# Minibinder design review: a Terriglobus nucleotidyltransferase

The target was a nucleotidyltransferase family protein from Terriglobus sp., possibly a single domain of it.

Target sequence: MTHDRALQILREHEPDFKAKSVTHLRLFGSVARDEATNTSDVDVMVDFDPDLTLTLWEMSSVRLDLCDFLSTPVDLVREKTLKPHIRERALREAVLAF

Starting 80-residue minibinder: MKKRKYKFDKKRVKDLIRISILDYKMKSGKEPKINVEDLSDEELQKYFKELIEKEEEFEKLGKDVDEVFISFGKVLYENQ

The two are predicted to dock like this:
Amino acid sequence: MTHDRALQILREHEPDFKAKSVTHLRLFGSVARDEATNTSDVDVMVDFDPDLTLTLWEMSSVRLDLCDFLSTPVDLVREKTLKPHIRERALREAVLAF
Amino acid sequence: MKKRKYKFDKKRVKDLIRISILDYKMKSGKEPKINVEDLSDEELQKYFKELIEKEEEFEKLGKDVDEVFISFGKVLYENQ
């Protein structure tokens, strides 16, 4: 998965993610750096509407959509689940899809 | 207290397990060694029940869903 292709797909599907209360999606990791191989997972950081009480099913629904749209396994995280030094690196390299 | 109306779905439960493994790994550096695709229907039904119970418990404690995934990932790691 290339950097430009992943962004194009995420941006094309912005209305689908917004309907699930996603406010932002960011790429990070090897795809964001344009260093991904054919076996690389796509690292995606998600923000939800802060007024939403997020549930198990909502998190899973977004991850499954990402896997379907990108046709590739997705590592879906929220910023606060990352260890501080990993978070700092991810944020430095993160690329906003929307 | 609000009652959740989740129905068992193998694809969904497998995905919730994948999220739990990742979140625990990102938090702790430890990765449960579970092949999600090899889990039996009985194991998936058991994990489904455990995940729902943790969500319900953590909601009562004012904890968000990330804590549920991390806590469940820890259970998976300790039980391997």
């Amino acid at each position: 998965m290339t950097h430009d292709r992943a962004l194009q797909i995420l941006r094309e599907h912005e209305p689908d993610f917004k309907a699930k209360s996603v406010t932002h999606l960011r790429l990070f990791g090897s795809v964001a750096r344009d260093e991904a191989t054919n076996t690389s997972d796509v690292d995606v950081m998600v923000d939800f509407d802060p007024d939403l009480t997020l549930t198990l099913w909502e998190m899973s629904s977004v991850r499954l959509d990402l896997c379907d749209f990108l046709s590739t396994p997705v590592d879906l995280v929220r910023e606060k689940t990352l260890k501080p030094h990993i978070r700092e690196r991810a944020l430095r390299e993160a690329v906003l899809a929307f | 207290m609000k009652k959740r109306k989740y129905k068992f779905d193998k694809k969904r439960v497998k995905d919730l397990i994948r999220i739990s493994i990742l979140d625990y790994k990102m938090k702790s550096g430890k990765e449960p060694k579970i092949n999600v695709e090899d889990l039996s229907d009985e194991e998936l039904q058991k994990y489904f029940k455990e995940l729902i119970e943790k969500e319900e418990e953590f909601e009562k404690l004012g904890k968000d869903v990330d804590e549920v995934f991390i806590s469940f990932g820890k259970v998976l790691y300790e039980n391997q």

The site comprised a target helix bearing L56, W57, M59, S60, R63 and L64, the strand D75–V77, and neighbouring residues including R78, K80 and T81. All structures and binding outcomes here were computed, not measured. Each step edited the current lead, initially the starting design.

## 1. Y6V

With Y6V, predicted binding ended up far worse. This binder loop position still touched target W57, but contacts with target S60, V77 and L82 were lost elsewhere. Valine may have been a poor substitute for a broad ring against tryptophan. The lead stood.

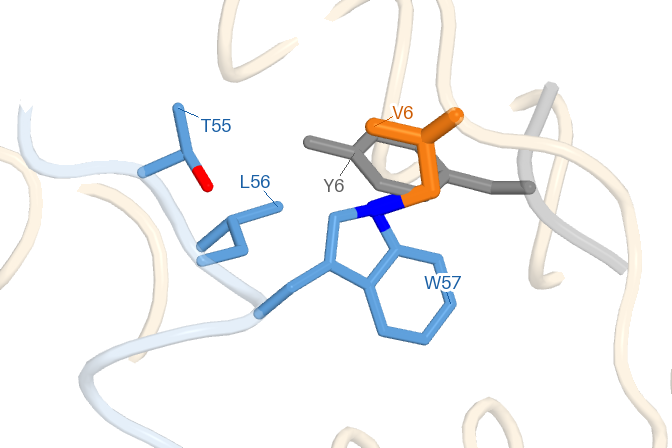
Y6V near target T55, L56 and W57, with the old side chain gray, the new orange and target residues blue. Only one of the repeated predictions is pictured each time, with dashes for its possible hydrogen bonds; the text goes by what most predictions agree on, which may be fewer bonds.

## 2. R12F/D23E/F48I/L51F

R12F/D23E/F48I/L51F cost much of the predicted affinity and was dropped. In binder helix 1, R12 had hydrogen-bonded to target S60 and S61, while D23 was peripheral. In helix 2, F48 and L51 had met target W57 and L56, respectively. No reliable pose emerged, leaving the cause unresolved.

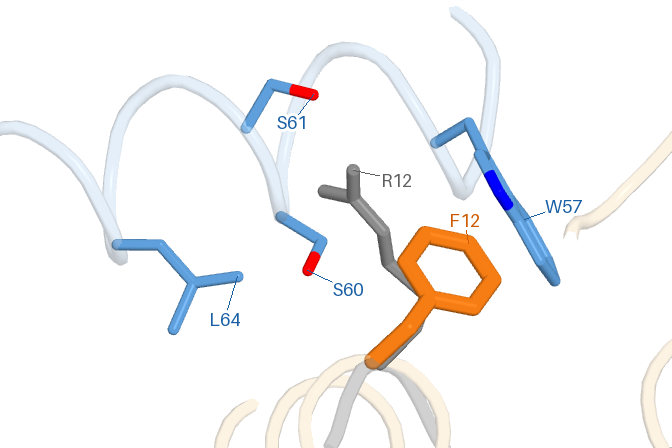
R12F, overlaid on the earlier pose, with target W57, S60, S61 and L64.

## 3. K11M/L16V/M26L

The K11M/L16V/M26L variant was computed to bind far less favorably than the current lead, which stayed. Along binder helix 1, position 11 lost its faint touch on target L64, V16 no longer reached target S60, and L26 gave up methionine's contacts with target L82 and K83. The pose shifted, perhaps because the shorter side chains supported it poorly.

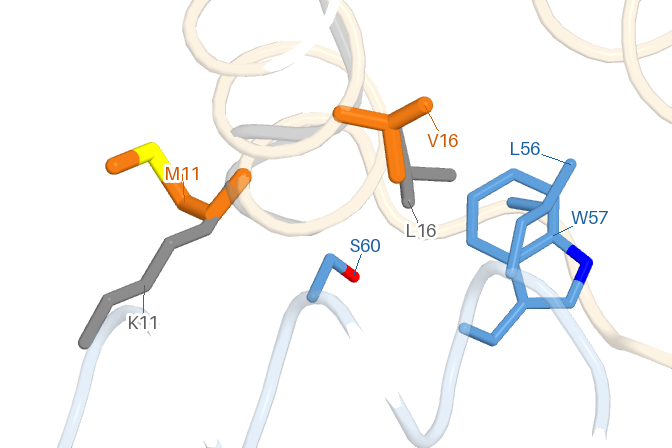
L16V and K11M by target L56, W57 and S60, with the old binder overlaid on the new pose.

## 4. R12P/L16F/R18M/F48Y

As for R12P/L16F/R18M/F48Y, modelled binding was far worse, and the variant was discarded. Binder R12, L16 and F48 had all contacted target W57, and R18 had lain against target R63. No dependable pose formed. Proline could have disrupted helix 1, although that edit was not isolated.

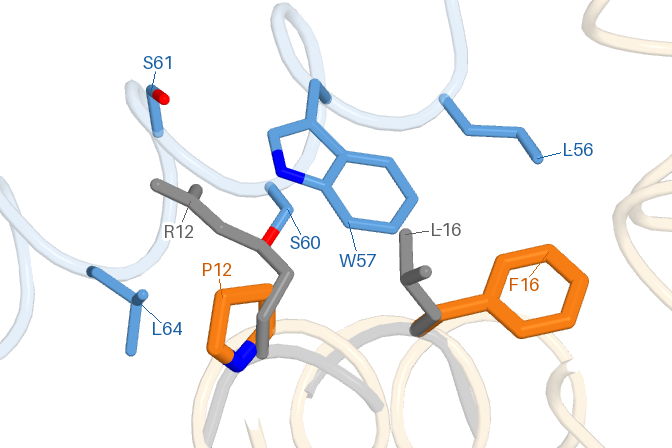
L16F and R12P, overlaid on the earlier pose, with target L56, W57, S60, S61 and L64.

## 5. L51V

As a result of L51V, predicted affinity fell sharply. Leucine in binder helix 2 had rested against target L56, which valine only grazed. The pose moved and hydrogen bonds to target S60 and S61 disappeared, suggesting that leucine's reach helped seat the binder. L51 was retained.

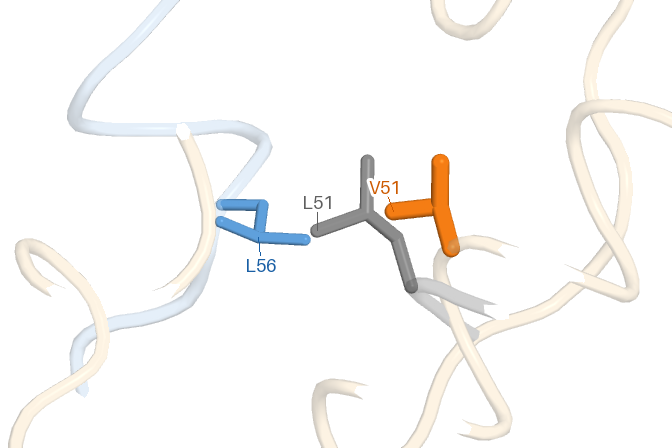
L51V beside target L56.

## 6. R18M/L22E/F48V/E55Q

The R18M/L22E/F48V/E55Q variant was modelled to bind far less favorably and was set aside. Besides changing residues that had touched target R63 and W57, it replaced binder E55, which hydrogen-bonded to the target L56 backbone. It also put an acid at binder position 22, beside target D75. Repulsion was plausible, but no trustworthy pose was available to show it.

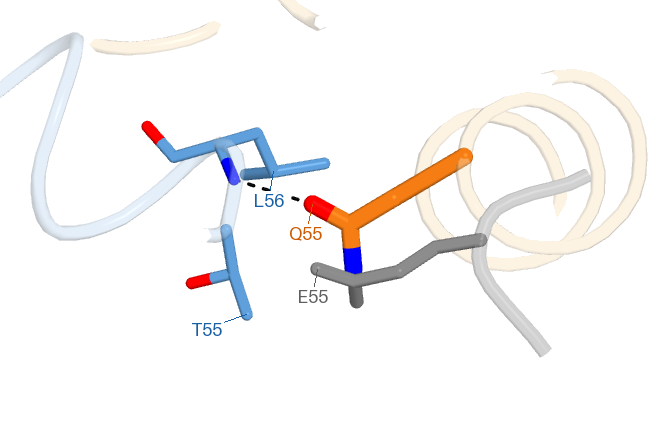
E55Q with target T55 and L56.

## 7. V65Q

After V65Q, the binder was expected to bind far worse. Valine in binder helix 3 had nestled against target L54, T55 and L56. Glutamine hydrogen-bonded to the L54 backbone but left L56, and the pose shifted. The new bond apparently could not replace compact hydrophobic packing, so V65 stayed.

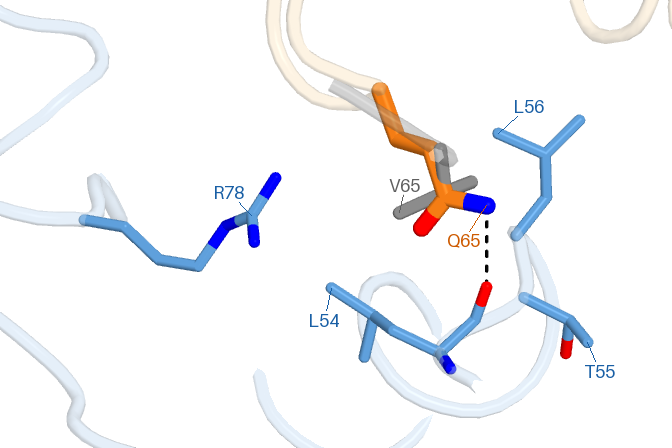
V65Q with target L54, T55, L56 and R78.

## 8. R12I

R12I brought a gain in predicted affinity and became the current lead. Isoleucine in binder helix 1 gave up arginine's hydrogen bonds to target S60 and S61 but kept contact with W57, while binder V68 gained contact with target L56. A compact hydrophobe probably suited the tryptophan surface better than a long, charged chain.

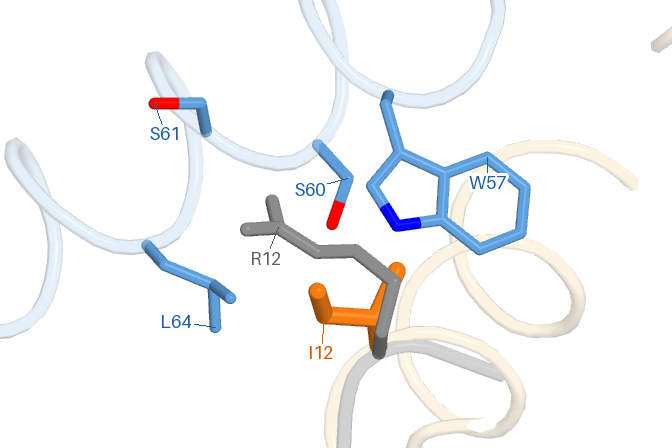
R12I with target W57, S60, S61 and L64.

## 9. L16F/K27Q/F69A

Predicted binding of L16F/K27Q/F69A was far less favorable, leaving the lead unchanged. Binder L16 and helix 3's F69 had shared target L56, with F69 also covering M59, whereas K27 barely reached the target. No convincing pose remained. Removing the F69 ring may have opened a hydrophobic gap, though the edits were inseparable.

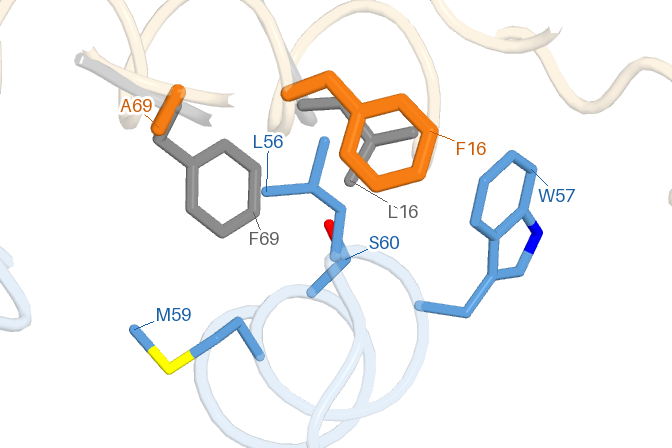
L16F and F69A with target L56, W57, M59 and S60.

## 10. L16I

With L16I, predicted binding ended up far worse, and leucine stayed. Isoleucine kept contact with target L56 and W57 but lost S60, and binder R4 left target T55. Branching nearer the backbone may have fitted poorly with this lead's surrounding side chains.

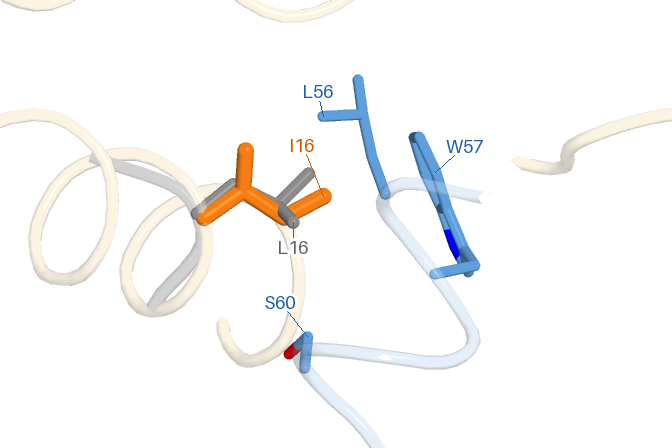
L16I with target L56, W57 and S60.

## 11. R4K/D15N/L16F/V68I

R4K/D15N/L16F/V68I caused a large loss of computed affinity and was not kept. In the binder, loop residue K4 lost target T55, and N15 traded a salt bridge to target R63 for a hydrogen bond. F16 and I68 kept their predecessors' partners. These modest changes did not explain the drop.

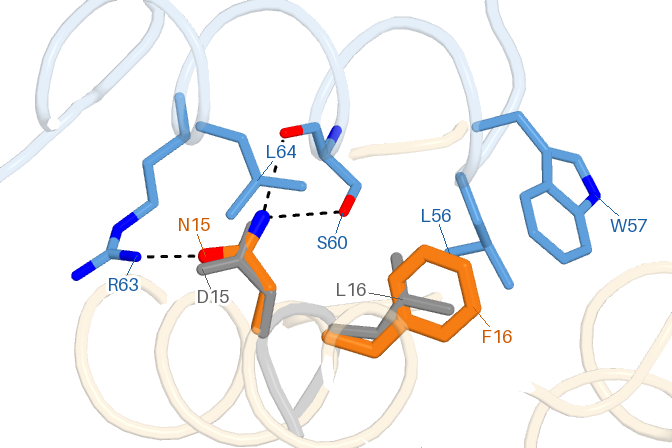
D15N and L16F with target L56, W57, S60, R63 and L64.

## 12. D15N/L16I/R18Y/K25E

The D15N/L16I/R18Y/K25E variant was predicted to bind more favorably than the current lead and replaced it. Along binder helix 1, N15 hydrogen-bonded to target R63 in place of the salt bridge, and Y18 lay against R63, removing a like-charge pairing. The backbones of I12 and I16 hydrogen-bonded to target S60, while E25 made no lasting contact.

Relieving repulsion may have helped, but R18Y was never tested alone. L16I had fared badly by itself, so its effect might have depended on its neighbours.

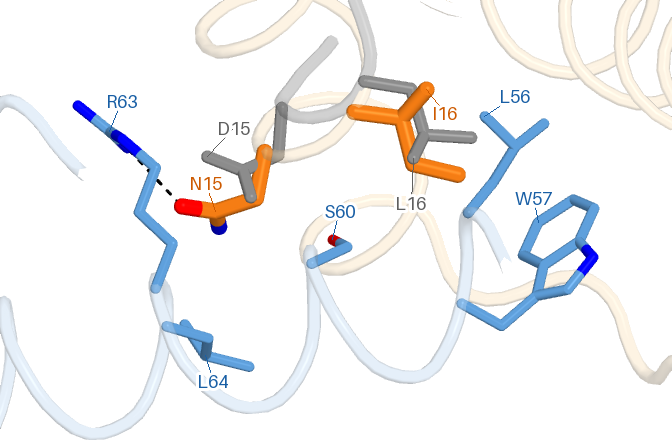
D15N and L16I with target L56, W57, S60, R63 and L64.

## 13. I19M/D66F/F69L

As for I19M/D66F/F69L, modelled binding was far worse, and the lead held. M19 in binder helix 1 still met target M59 and R63. In helix 3, F66 added packing but forfeited salt bridges to target R78 and K80, and L69 lost target M59. Extra hydrophobic contact seemingly failed to offset those losses.

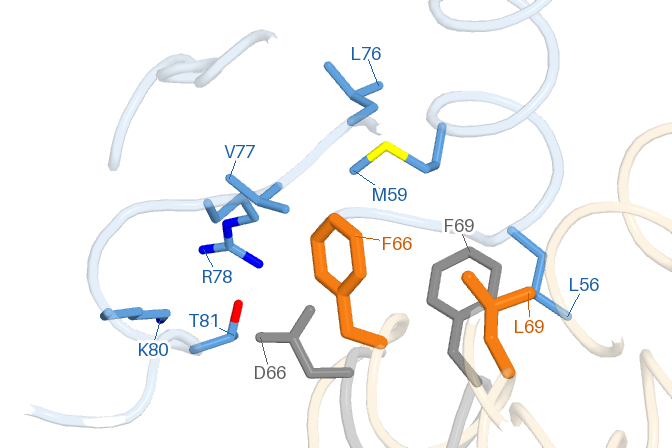
D66F and F69L with target L56, M59, L76, V77, R78, K80 and T81.

## 14. I16Q/Q45E/F48H

As a result of I16Q/Q45E/F48H, predicted affinity rose, giving a new lead. Binder Q16 left target W57, kept L56 and hydrogen-bonded to S60, replacing the earlier backbone bond. In binder helix 2, H48 also left W57, and E45 stayed clear of the target. Glutamine plausibly suited this boundary between nonpolar surface and a hydroxyl, though its contribution was not isolated.

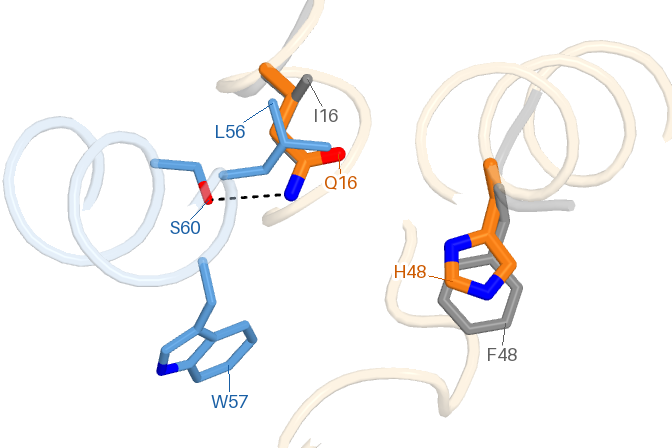
I16Q and F48H with target L56, W57 and S60.

## 15. I12V/E55D/D64A/F69I

The I12V/E55D/D64A/F69I variant was modelled to bind far less favorably and was rejected. It shortened binder side chains that had contacted target W57, L56, K80 and M59, respectively, and removed the acid behind the K80 salt bridge. Without a credible pose, no single edit could be blamed.

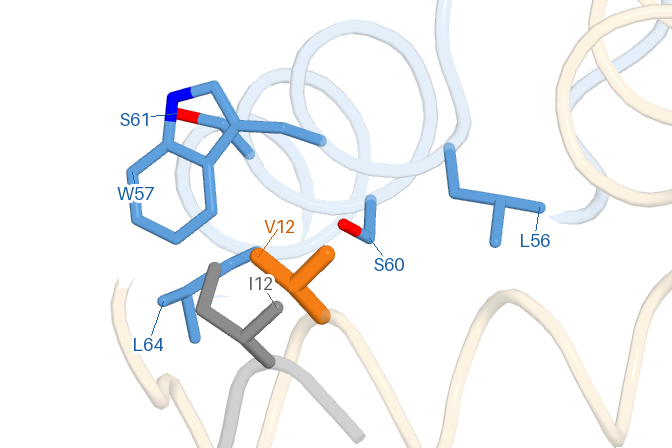
I12V, overlaid on the earlier pose, with target L56, W57, S60, S61 and L64.

## 16. K5N

With K5N, the binder was predicted to bind about as well as before. This binder loop position touched target W57 as either residue, suggesting that its charge mattered little. The lead kept K5.

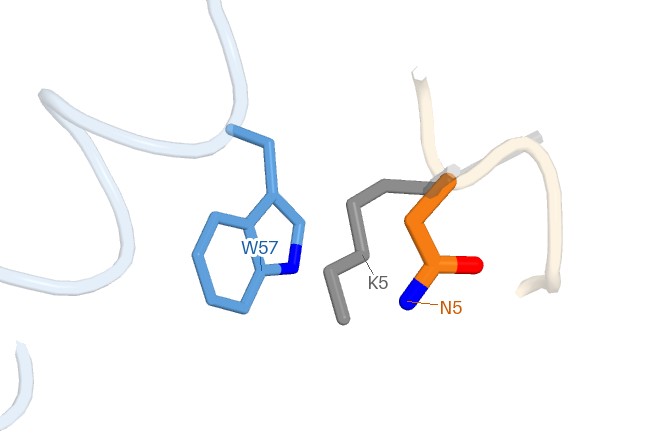
K5N beside target W57.

## The resulting design

The best design came from step 14, carrying R12I/D15N/L16Q/R18Y/K25E/Q45E/F48H relative to the start. It was predicted to bind far better than the starting design, with a confidently modelled interface.

Final sequence: MKKRKYKFDKKIVKNQIYISILDYEMKSGKEPKINVEDLSDEELEKYHKELIEKEEEFEKLGKDVDEVFISFGKVLYENQ

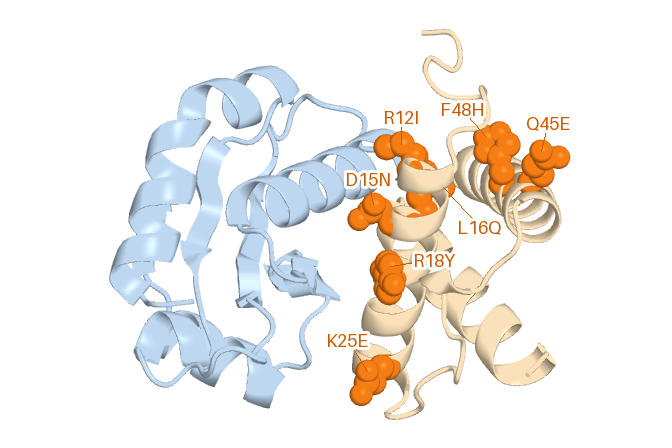
The final complex, with the target pale blue, the binder pale orange and changed side chains as orange spheres.

## What this target wants

The predictions favored hydrophobic cover around target L56 and M59, supplied by binder L51, V65, V68 and F69, with I19 also reaching M59. Near target W57 they favored isoleucine at binder position 12 and tyrosine over valine at position 6. Shortening L51 or making V65 polar was costly even alone.

On weaker evidence from combined edits, they favored neutral polar partners for target S60 and R63: binder Q16, N15 and Y18. Position 16 needed caution, since hydrophobic replacements mostly accompanied losses. The best model also kept binder E55 on the target L56 backbone, and acidic D64 and D66 opposite target K80 and R78. Overall, the predictions argued against thinning the packing around target L56, stripping those acids, or facing target R63 with another positive charge.